# An antibody Fv against a bacterial DUF1653 domain-containing protein

The binder covered a surface of loops and strands on a bacterial DUF1653 domain-containing protein, where an acidic loop lay near a basic stretch.

Target: MQLGIYRHYKGREYLVIGIAKYEENLEDMVIYQALYDDYTLWARKREVFEEQVDIPEAGYSGPRFQFVRPFTPEDLVAHPQALWTAR

Starting design: VH: EVQLVESGGGLVQPGGSLRLSCAASGFTFSNHIMHWVRQAPGKGLEWVAYIATRNGIKSYADSVKGRFTISADTSKNTAYLQMNSLRAEDTAVYYCARFLNDYHDDGYEPTPEAIDYWGQGTLVTVSS VL: DIQMTQSPSSLSASVGDRVTITCRASQSIGLMLAWYQQKPGKAPKLLIYSAKILQSGVPSRFSGSRSGTDFTLTISSLQPEDFATYYCQQDLSSPRTFGQGTKVEIK

Co-folded model of the target and the binder:
């Protein structure tokens, strides 16, 4: 799984920070942050995050989240609250 | 039941200041983005500002940047709009409004990703 | 900034007419478009969110559609209570801009 900016099929963008283990059952959880509003940090089962969806109401068929690009230092100017650090 | 009650409007001279309040009840205030939207007499709607009540992140329209300050007090379930350096073009009815953060597409009941409740509005008149 | 261009600015219609109002975004906003109804002296009321989803309690004669950056509000059979001003708003990013409004008047 690539880290960086993903676009949800509704059009909102998120920063995928990494993958964590859910301690109780050892499932992989994608950790991702909204790049809008209050920059909420989310967790979702990896297989659900990566799934293909068919949403007839939206006229959409494709990935639930589509990789856009890696997060860059320029993106921190636009999103200073993003939980990202340069190495 | 959801309620948003604006107050603090009135007549003020150009260059003056005014503070609007929006008292909220009937919902979890900290889960929302609170907005101010204004409407000049006989004109359309203009978005003014929002505040994310959970962490205080703010955004402003260019027309008010540097003059208006949005804030919230979660202990009082109240949003505020401090308006300084008022101009005639700031004359409008000011609406308080709420926006629920997205509960992703896996919910059994879709959540509105829009302003779903508006207050009654409070009139601000900027005139000599 | 994302500009929302709404048309027409006004229209006259009779009860029972099919009414179509359009809103164009200056850039992609995905599905993040809402429609509001406002009657004189009243606050706006949410009709449709996410381009196509009807808000609870809104009559089924209202519908929304999207083609790229073009969005449409349709009233399939206009009722007397539908004479009002309609606004679109993009909800993708700040500033959360509104269209200019469309006044629907009785013919």
């Amino acid at each position: 799984m690539q880290l960086g900016i993903y676009r949800h099929y509704k059009g909102r963008e998120y920063l995928v920070i990494g993958i964590a283990k859910y301690e109780e059952n050892l499932e992989d959880m994608v950790i991702y942050q909204a790049l809008y509003d209050d920059y909420t940090l989310w967790a979702r089962k990896r297989e659900v995050f990566e799934e293909q969806v068919d949403i007839p109401e939206a006229g959409y068929s494709g990935p639930r989240f589509q990789f856009v690009r890696p997060f860059t230092p320029e993106d921190l100017v636009a999103h200073p609250q993003a939980l990202w650090t340069a190495r | 039941e959801v309620q948003l009650v604006e107050s603090g409007g009135g007549l003020v001279q150009p260059g003056g200041s005014l503070r609007l309040s929006c008292a909220a009840s009937g919902f979890t205030f900290s889960n929302h983005i609170m907005h101010w939207v204004r409407q000049a007499p006989g004109k359309g709607l203009e978005w003014v500002a929002y505040i994310a009540t959970r962490n205080g992140i703010k955004s402003y329209a260019d027309s008010v940047k540097g003059r208006f300050t949005i804030s919230a007090d979660t202990s009082k379930n109240t949003a505020y709009l401090q308006m300084n350096s008022l101009r005639a073009e700031d004359t409008a009815v000011y609406y308080c409004a709420r926006f629920l953060n997205d509960y992703h597409d896996d919910g059994y009941e879709p959540t509105p990703e829009a302003i779903d409740y508006w207050g009654q509005g409070t009139l601000v008149t900027v005139s000599s | 900034d994302i500009q929302m261009t709404q048309s027409p600015s006004s229209l006259s219609a009779s009860v029972g007419d099919r009414v179509t109002i359009t809103c164009r975004a200056s850039q992609s906003i995905g599905l993040m478009l809402a429609w509001y109804q406002q009657k004189p002296g009243k606050a706006p009321k949410l009709l449709i969110y996410s381009a196509k989803i009807l808000q609870s309690g809104v009559p089924s004669r209202f519908s929304g559609s999207r083609s790229g950056t073009d969005f449409t509000l349709t009233i399939s059979s206009l009722q007397p209570e539908d004479f009002a001003t309609y606004y679109c708003q993009q909800d993708l990013s700040s500033p959360r801009t509104f269209g200019q409004g469309t006044k629907v008047e009785i013919k």

Numbering is sequential along each chain. The heavy chain met target Asp37 and Asp38, the light chain met target Lys10, Gly11 and Arg12, and each also reached across to the other patch. Every structure and binding effect described here was computed, not measured.

## 1. Heavy-chain p.His104Gln

Placed in the current lead, at this point the starting design, p.His104Gln seemed inconsequential for predicted binding. The CDR-H3 histidine had rested against target Arg44, while glutamine found no lasting partner, suggesting that this contact contributed little.

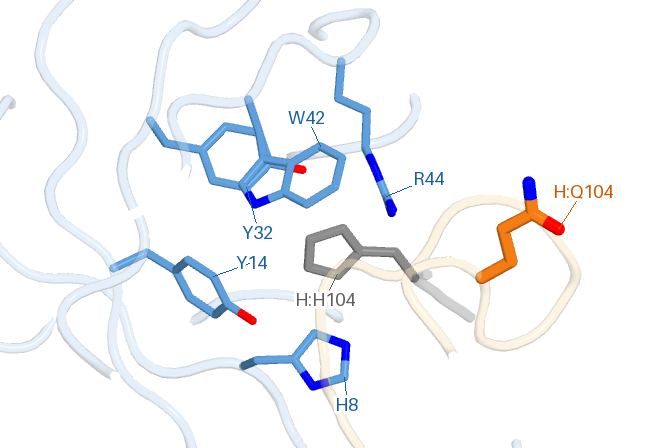
Heavy-chain p.His104Gln near target Trp42 and Arg44, with the old side chain gray, the new one orange and target residues blue. Here and below, any dashes link polar atoms that lie close in one sampled model; only those that persist from model to model count as bonds in the text.

## 2. Heavy-chain p.Phe99Ser

Judged against the current lead, p.Phe99Ser diminished predicted binding. The CDR-H3 phenylalanine had only grazed target Arg12 and Asp37, and serine made no stable contact. The pose shifted, and although new contacts formed, heavy-chain Ile33, Ala52 and Arg54 lost interactions with target Asp37 and Asp38. The ring probably supported the shape of the binding site.

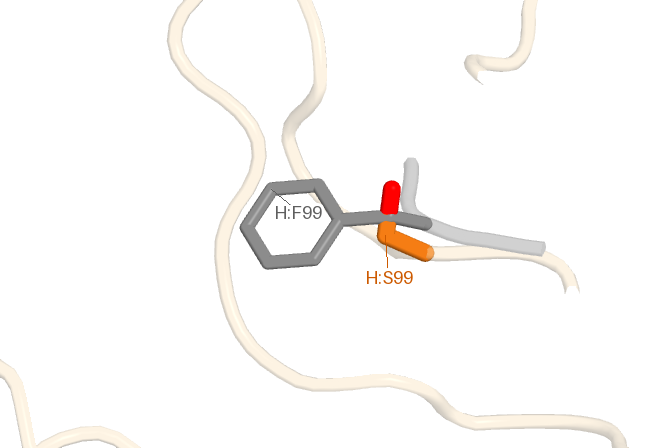
Heavy-chain p.Phe99Ser, with the old binder overlaid on the new pose.

## 3. Heavy-chain p.His104Ile

The computation for p.His104Ile gave essentially unaltered binding. Isoleucine gave up the contact with target Arg44 and merely brushed target Trp42. With polar and hydrophobic replacements both tolerated, the position appeared permissive.

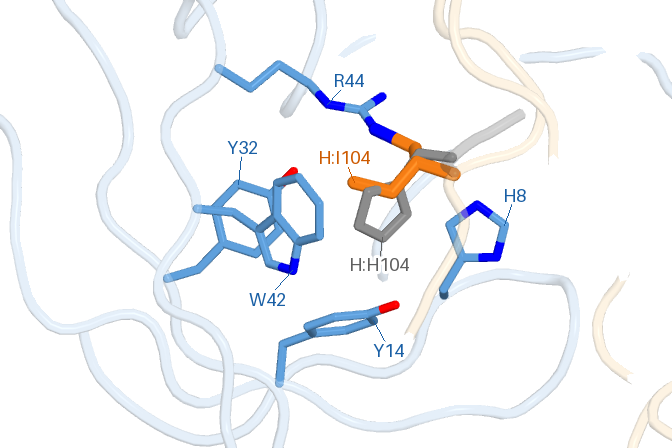
Heavy-chain p.His104Ile near target Trp42 and Arg44.

## 4. Heavy-chain p.Ile57Asn

In the current lead, p.Ile57Asn appeared unfavorable to predicted binding. The CDR-H2 isoleucine had lain against target Asp38, Tyr39 and Gln81. Asparagine kept only Asp38, adding a hydrogen bond to its backbone, which apparently did not repay the loss of reach.

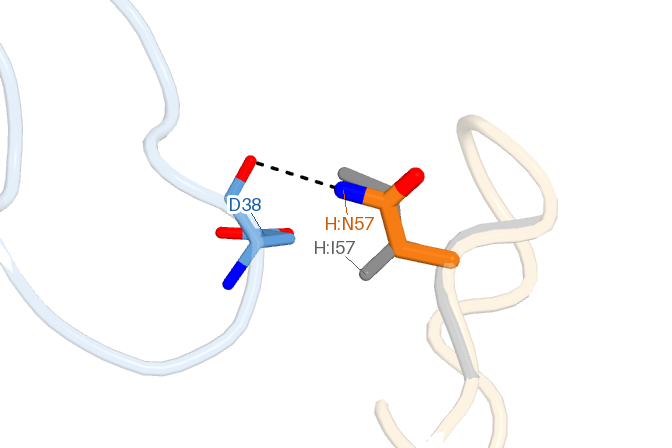
Heavy-chain p.Ile57Asn beside target Asp38, with the old binder overlaid on the new pose.

## 5. Heavy-chain p.Arg54Gln

Relative to the current lead, p.Arg54Gln left predicted binding about the same. The CDR-H2 salt bridge to target Asp38 dwindled to a glancing contact, while light-chain Leu31 gained packing with target Tyr9. The bridge may have been dispensable, or its loss offset.

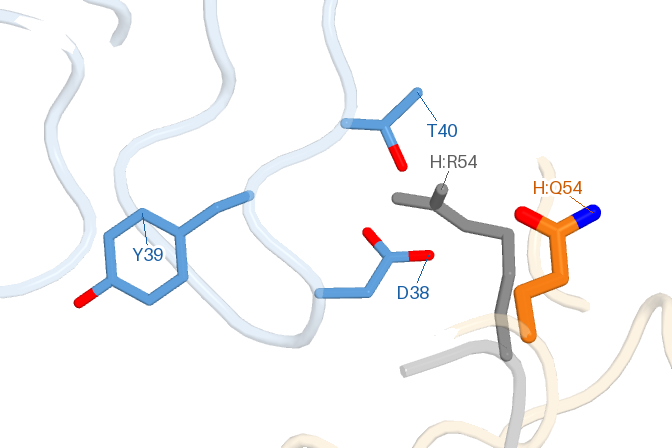
Heavy-chain p.Arg54Gln near target Asp38, Tyr39 and Thr40.

## 6. Heavy-chain p.Ala52His

Much weaker binding was computed for p.Ala52His. The CDR-H2 alanine had sat against target Asp38, and with histidine the complex could not be placed reliably. A ring was probably too large for the space occupied by a methyl group.

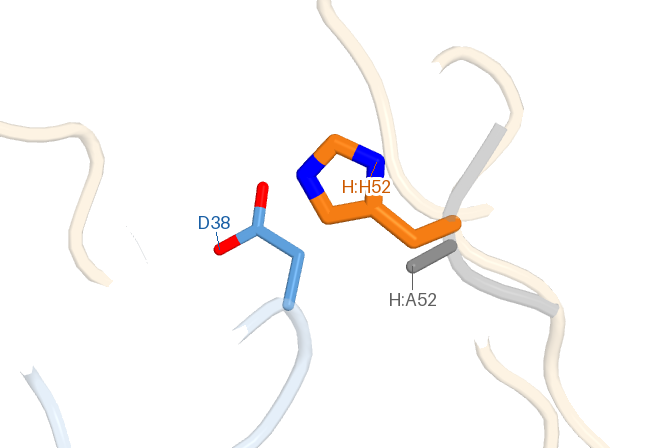
Heavy-chain p.Ala52His beside target Asp38, with the variant overlaid on the earlier pose.

## 7. Heavy-chain p.Ile57Thr

Introduced into the current lead, p.Ile57Thr seemed to matter little for predicted binding. Threonine traded isoleucine's packing for a hydrogen bond to target Gln81. Unlike asparagine, it retained both a beta-branched shape and a link to Gln81, either of which might explain the tolerance.

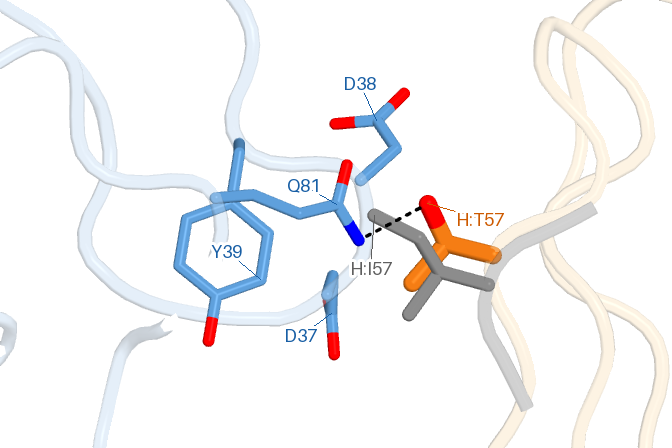
Heavy-chain p.Ile57Thr near target Asp38, Tyr39 and Gln81.

## 8. Heavy-chain p.Ala52Pro

Compared with the current lead, p.Ala52Pro reduced predicted binding. Proline lost alanine's contact with target Asp38, and the salt bridge from heavy-chain Arg54 and hydrogen bond from heavy-chain Asn55 to that residue also disappeared. Its rigid ring may have distorted CDR-H2, which seemed to need a small, undemanding residue here.

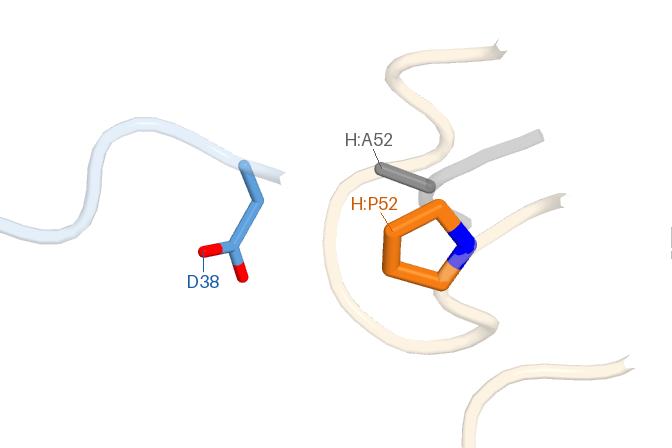
Heavy-chain p.Ala52Pro beside target Asp38.

## 9. Light-chain p.Gly30Asp

For p.Gly30Asp, computed binding was far weaker. The CDR-L1 glycine had skimmed target Lys10 and Gly11, and the aspartate variant had no dependable pose. Despite the nearby positive charge, the loop may have needed glycine's small size or backbone freedom.

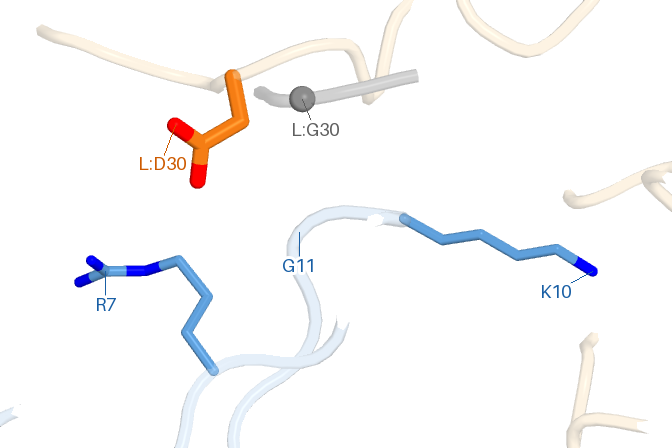
Light-chain p.Gly30Asp near target Arg7, Lys10 and Gly11.

## 10. Light-chain p.Leu31Ile

Within the current lead, p.Leu31Ile looked neutral for predicted binding. Isoleucine preserved this CDR-L1 position's backbone-to-backbone hydrogen bond and packing with target Lys10, and also reached target Ala58. Either aliphatic side chain seemed to suit the hydrocarbon stem of the lysine.

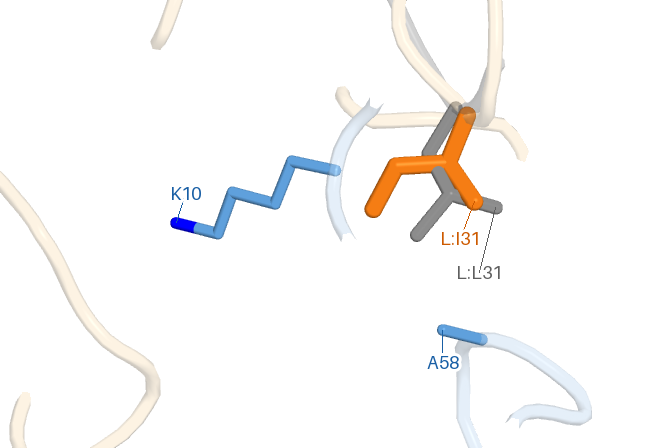
Light-chain p.Leu31Ile near target Lys10 and Ala58.

## 11. Heavy-chain p.Asp106Ala

Measured only by prediction against the current lead, p.Asp106Ala made no appreciable difference to binding. Alanine dropped the CDR-H3 aspartate's faint contact with target Arg64, while heavy-chain Asp105 gained a hydrogen bond to target His8. The removed charge was apparently peripheral.

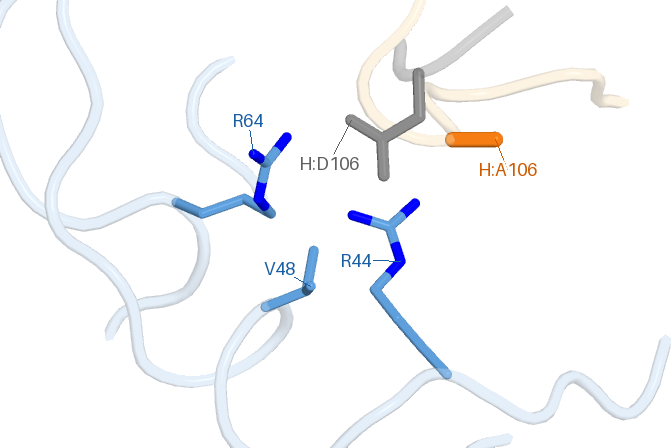
Heavy-chain p.Asp106Ala near target Arg44, Val48 and Arg64.

## 12. Light-chain p.Lys52Tyr

Tighter binding was computed for p.Lys52Tyr. The CDR-L2 lysine had hardly engaged target Glu57, Ala58 and Gly59, whereas tyrosine settled against target Ile55, Glu57 and Ala58. Light-chain Leu31 gained packing with target Tyr9, light-chain Ser50 with target Lys10, and light-chain framework Arg66 hydrogen-bonded to the backbone of target Ala58.

A broad ring probably covered this partly hydrophobic patch better than a flexible, charged chain. The variant became the current lead.

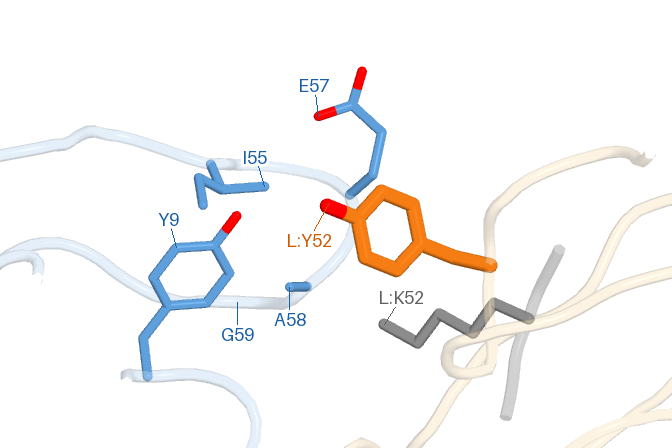
Light-chain p.Lys52Tyr near target Ile55, Glu57 and Ala58.

## 13. Heavy-chain p.Tyr103His

Added to the current lead, p.Tyr103His appeared favorable to predicted binding. The CDR-H3 tyrosine had leaned on target Trp42. Histidine nestled among target Tyr14, Tyr32 and Trp42 and hydrogen-bonded to target Tyr32 and Arg44. Heavy-chain Tyr50, Asn101 and Asp105 gained hydrogen bonds to target Asp37, Thr40 and His8, respectively, though light-chain Ser50 lost its packing with target Lys10.

The smaller ring, able to donate and accept hydrogen bonds, seemed to fit this aromatic yet polar site better. The change was carried forward alongside light-chain p.Lys52Tyr.

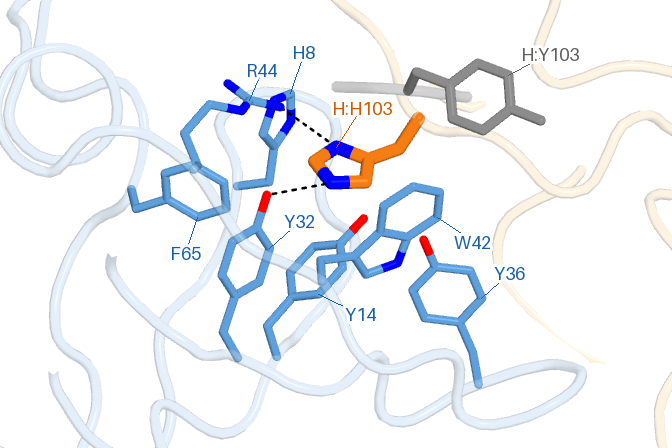
Heavy-chain p.Tyr103His among target Tyr14, Tyr32, Trp42 and Arg44.

## 14. Light-chain p.Leu31Lys

Set against the current lead, p.Leu31Lys sharply diminished predicted binding. Leucine had by now touched target Tyr9, Lys10 and Ala58 while keeping its backbone hydrogen bond. Lysine yielded no trustworthy pose, plausibly because it brought a positive charge into a hydrophobic contact beside target Lys10.

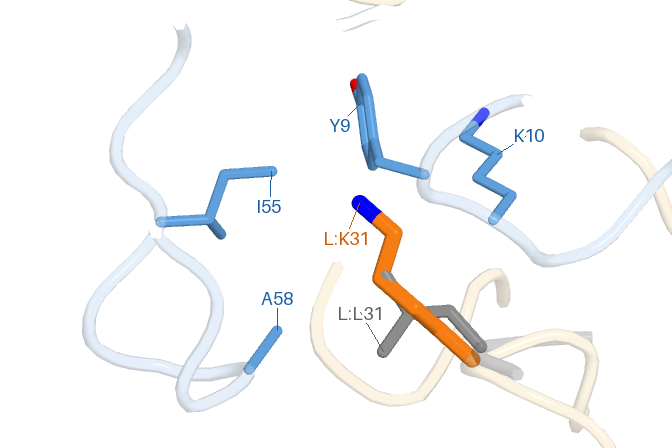
Light-chain p.Leu31Lys near target Tyr9, Lys10 and Ala58, with the variant overlaid on the earlier pose.

## 15. Light-chain p.Gly30Arg

The computation for p.Gly30Arg indicated weaker binding. Arginine pressed against target Lys10 and Gly11, which glycine had only skimmed, but approached the like charge of target Arg7. Light-chain Leu92 also lost its packing with target Arg12. Since aspartate had fared even worse, repulsion could not be the whole explanation for this position, and crowding or backbone strain seemed likelier.

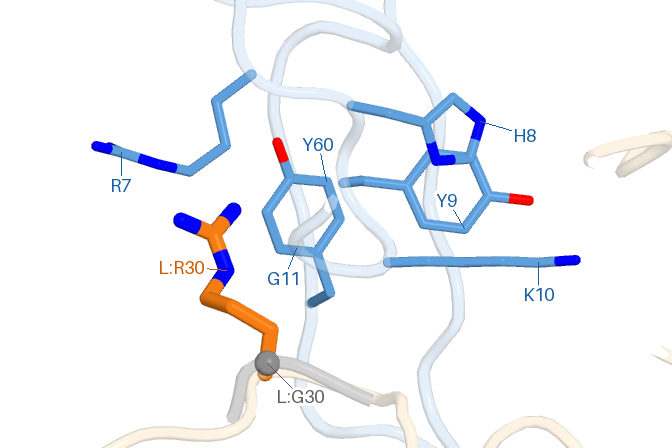
Light-chain p.Gly30Arg near target Arg7, Lys10 and Gly11.

## 16. Heavy-chain p.Glu113Phe

In the current lead, p.Glu113Phe seemed detrimental to predicted binding. The CDR-H3 glutamate had formed a salt bridge with target Lys10, which phenylalanine scarcely reached. Heavy-chain Asp106 gained a bridge to target Arg64, but heavy-chain Tyr50, Asn101 and His103 lost contacts with target Asp37, Thr40 and Tyr14, respectively. The original charge pair may have steadied the wider interface.

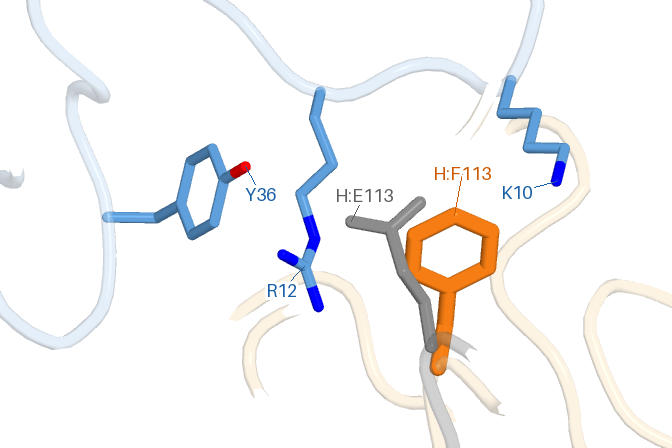
Heavy-chain p.Glu113Phe near target Lys10, Arg12 and Tyr36.

## 17. Heavy-chain p.Glu113Tyr

Judged against the current lead, p.Glu113Tyr lowered predicted binding. Tyrosine lay against target Lys10 but could not replace the salt bridge. Heavy-chain Asp106 paired with target Arg44, while heavy-chain Asn101 lost its bond to target Thr40 and heavy-chain Asp105 parted from target His8. Both aromatic replacements thus pointed to the value of the negative charge.

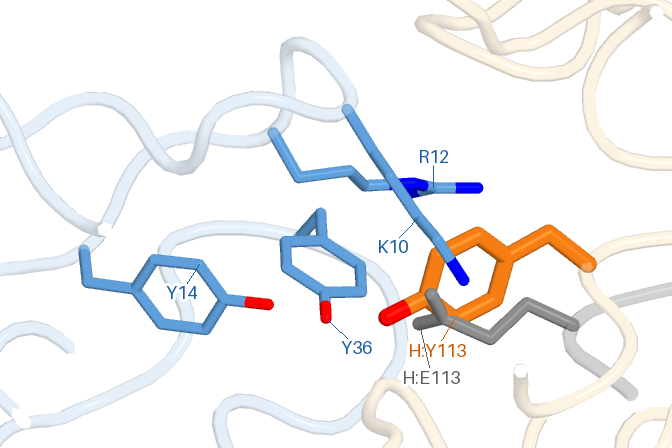
Heavy-chain p.Glu113Tyr near target Lys10, Arg12, Tyr14 and Tyr36.

## 18. Light-chain p.Leu31Ser

Computed binding was weaker with p.Leu31Ser. Serine kept the backbone hydrogen bond to target Lys10 but none of leucine's packing. Heavy-chain Tyr50 lost its bond to target Asp37, and light-chain Arg66 and Leu92 lost contacts with target Ala58 and Gly11, respectively. Together with isoleucine and lysine, this suggested a need for uncharged, hydrophobic bulk.

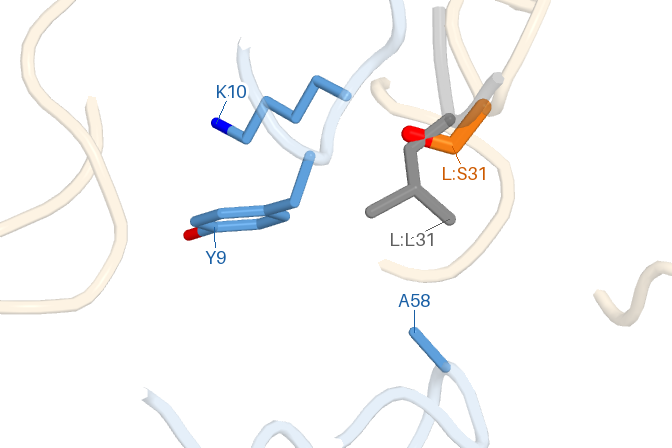
Light-chain p.Leu31Ser near target Tyr9, Lys10 and Ala58.

## The final design

The best design came from step 13 and carried light-chain p.Lys52Tyr and heavy-chain p.Tyr103His. Its predicted binding was far better than that of the starting design, with moderate confidence in the modelled interface.

Final design: VH: EVQLVESGGGLVQPGGSLRLSCAASGFTFSNHIMHWVRQAPGKGLEWVAYIATRNGIKSYADSVKGRFTISADTSKNTAYLQMNSLRAEDTAVYYCARFLNDHHDDGYEPTPEAIDYWGQGTLVTVSS VL: DIQMTQSPSSLSASVGDRVTITCRASQSIGLMLAWYQQKPGKAPKLLIYSAYILQSGVPSRFSGSRSGTDFTLTISSLQPEDFATYYCQQDLSSPRTFGQGTKVEIK

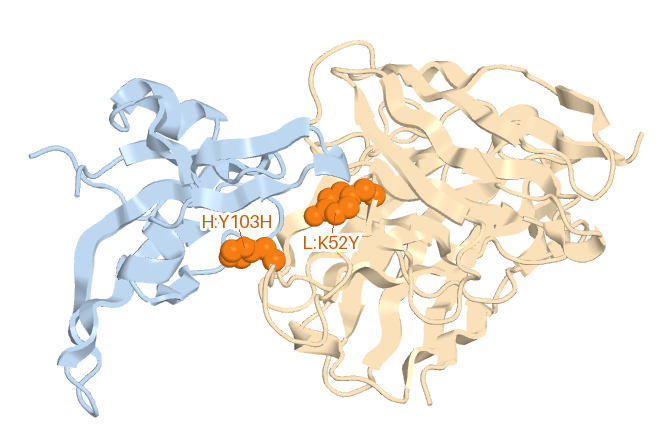
The final complex, with the target pale blue, the binder pale orange and side chains differing from the start as orange spheres.

## What this target wants from a binder

The predictions favored a compact, hydrogen-bonding ring at heavy-chain 103, among target Tyr14, Tyr32, Trp42 and Arg44, and tyrosine at light-chain 52, over target Ile55, Glu57 and Ala58. Around target Lys10, they favored glutamate at heavy-chain 113, leucine or isoleucine at light-chain 31, and glycine at light-chain 30.

Along the target's acidic loop, they preferred alanine at heavy-chain 52 and isoleucine or threonine at heavy-chain 57, with heavy-chain Phe99 as a likely support. Heavy-chain Tyr50, Asn55, Asn101 and Asp105 and light-chain Met32, Asp91, Leu92 and Arg96 were among the other contacts but went untested. Heavy-chain 54, 104 and 106 tolerated the changes tried in the starting design.

The predictions argued against large or rigid residues at heavy-chain 52, asparagine at heavy-chain 57, serine at heavy-chain 99, aromatics at heavy-chain 113, either charge at light-chain 30, and charged or small polar residues at light-chain 31.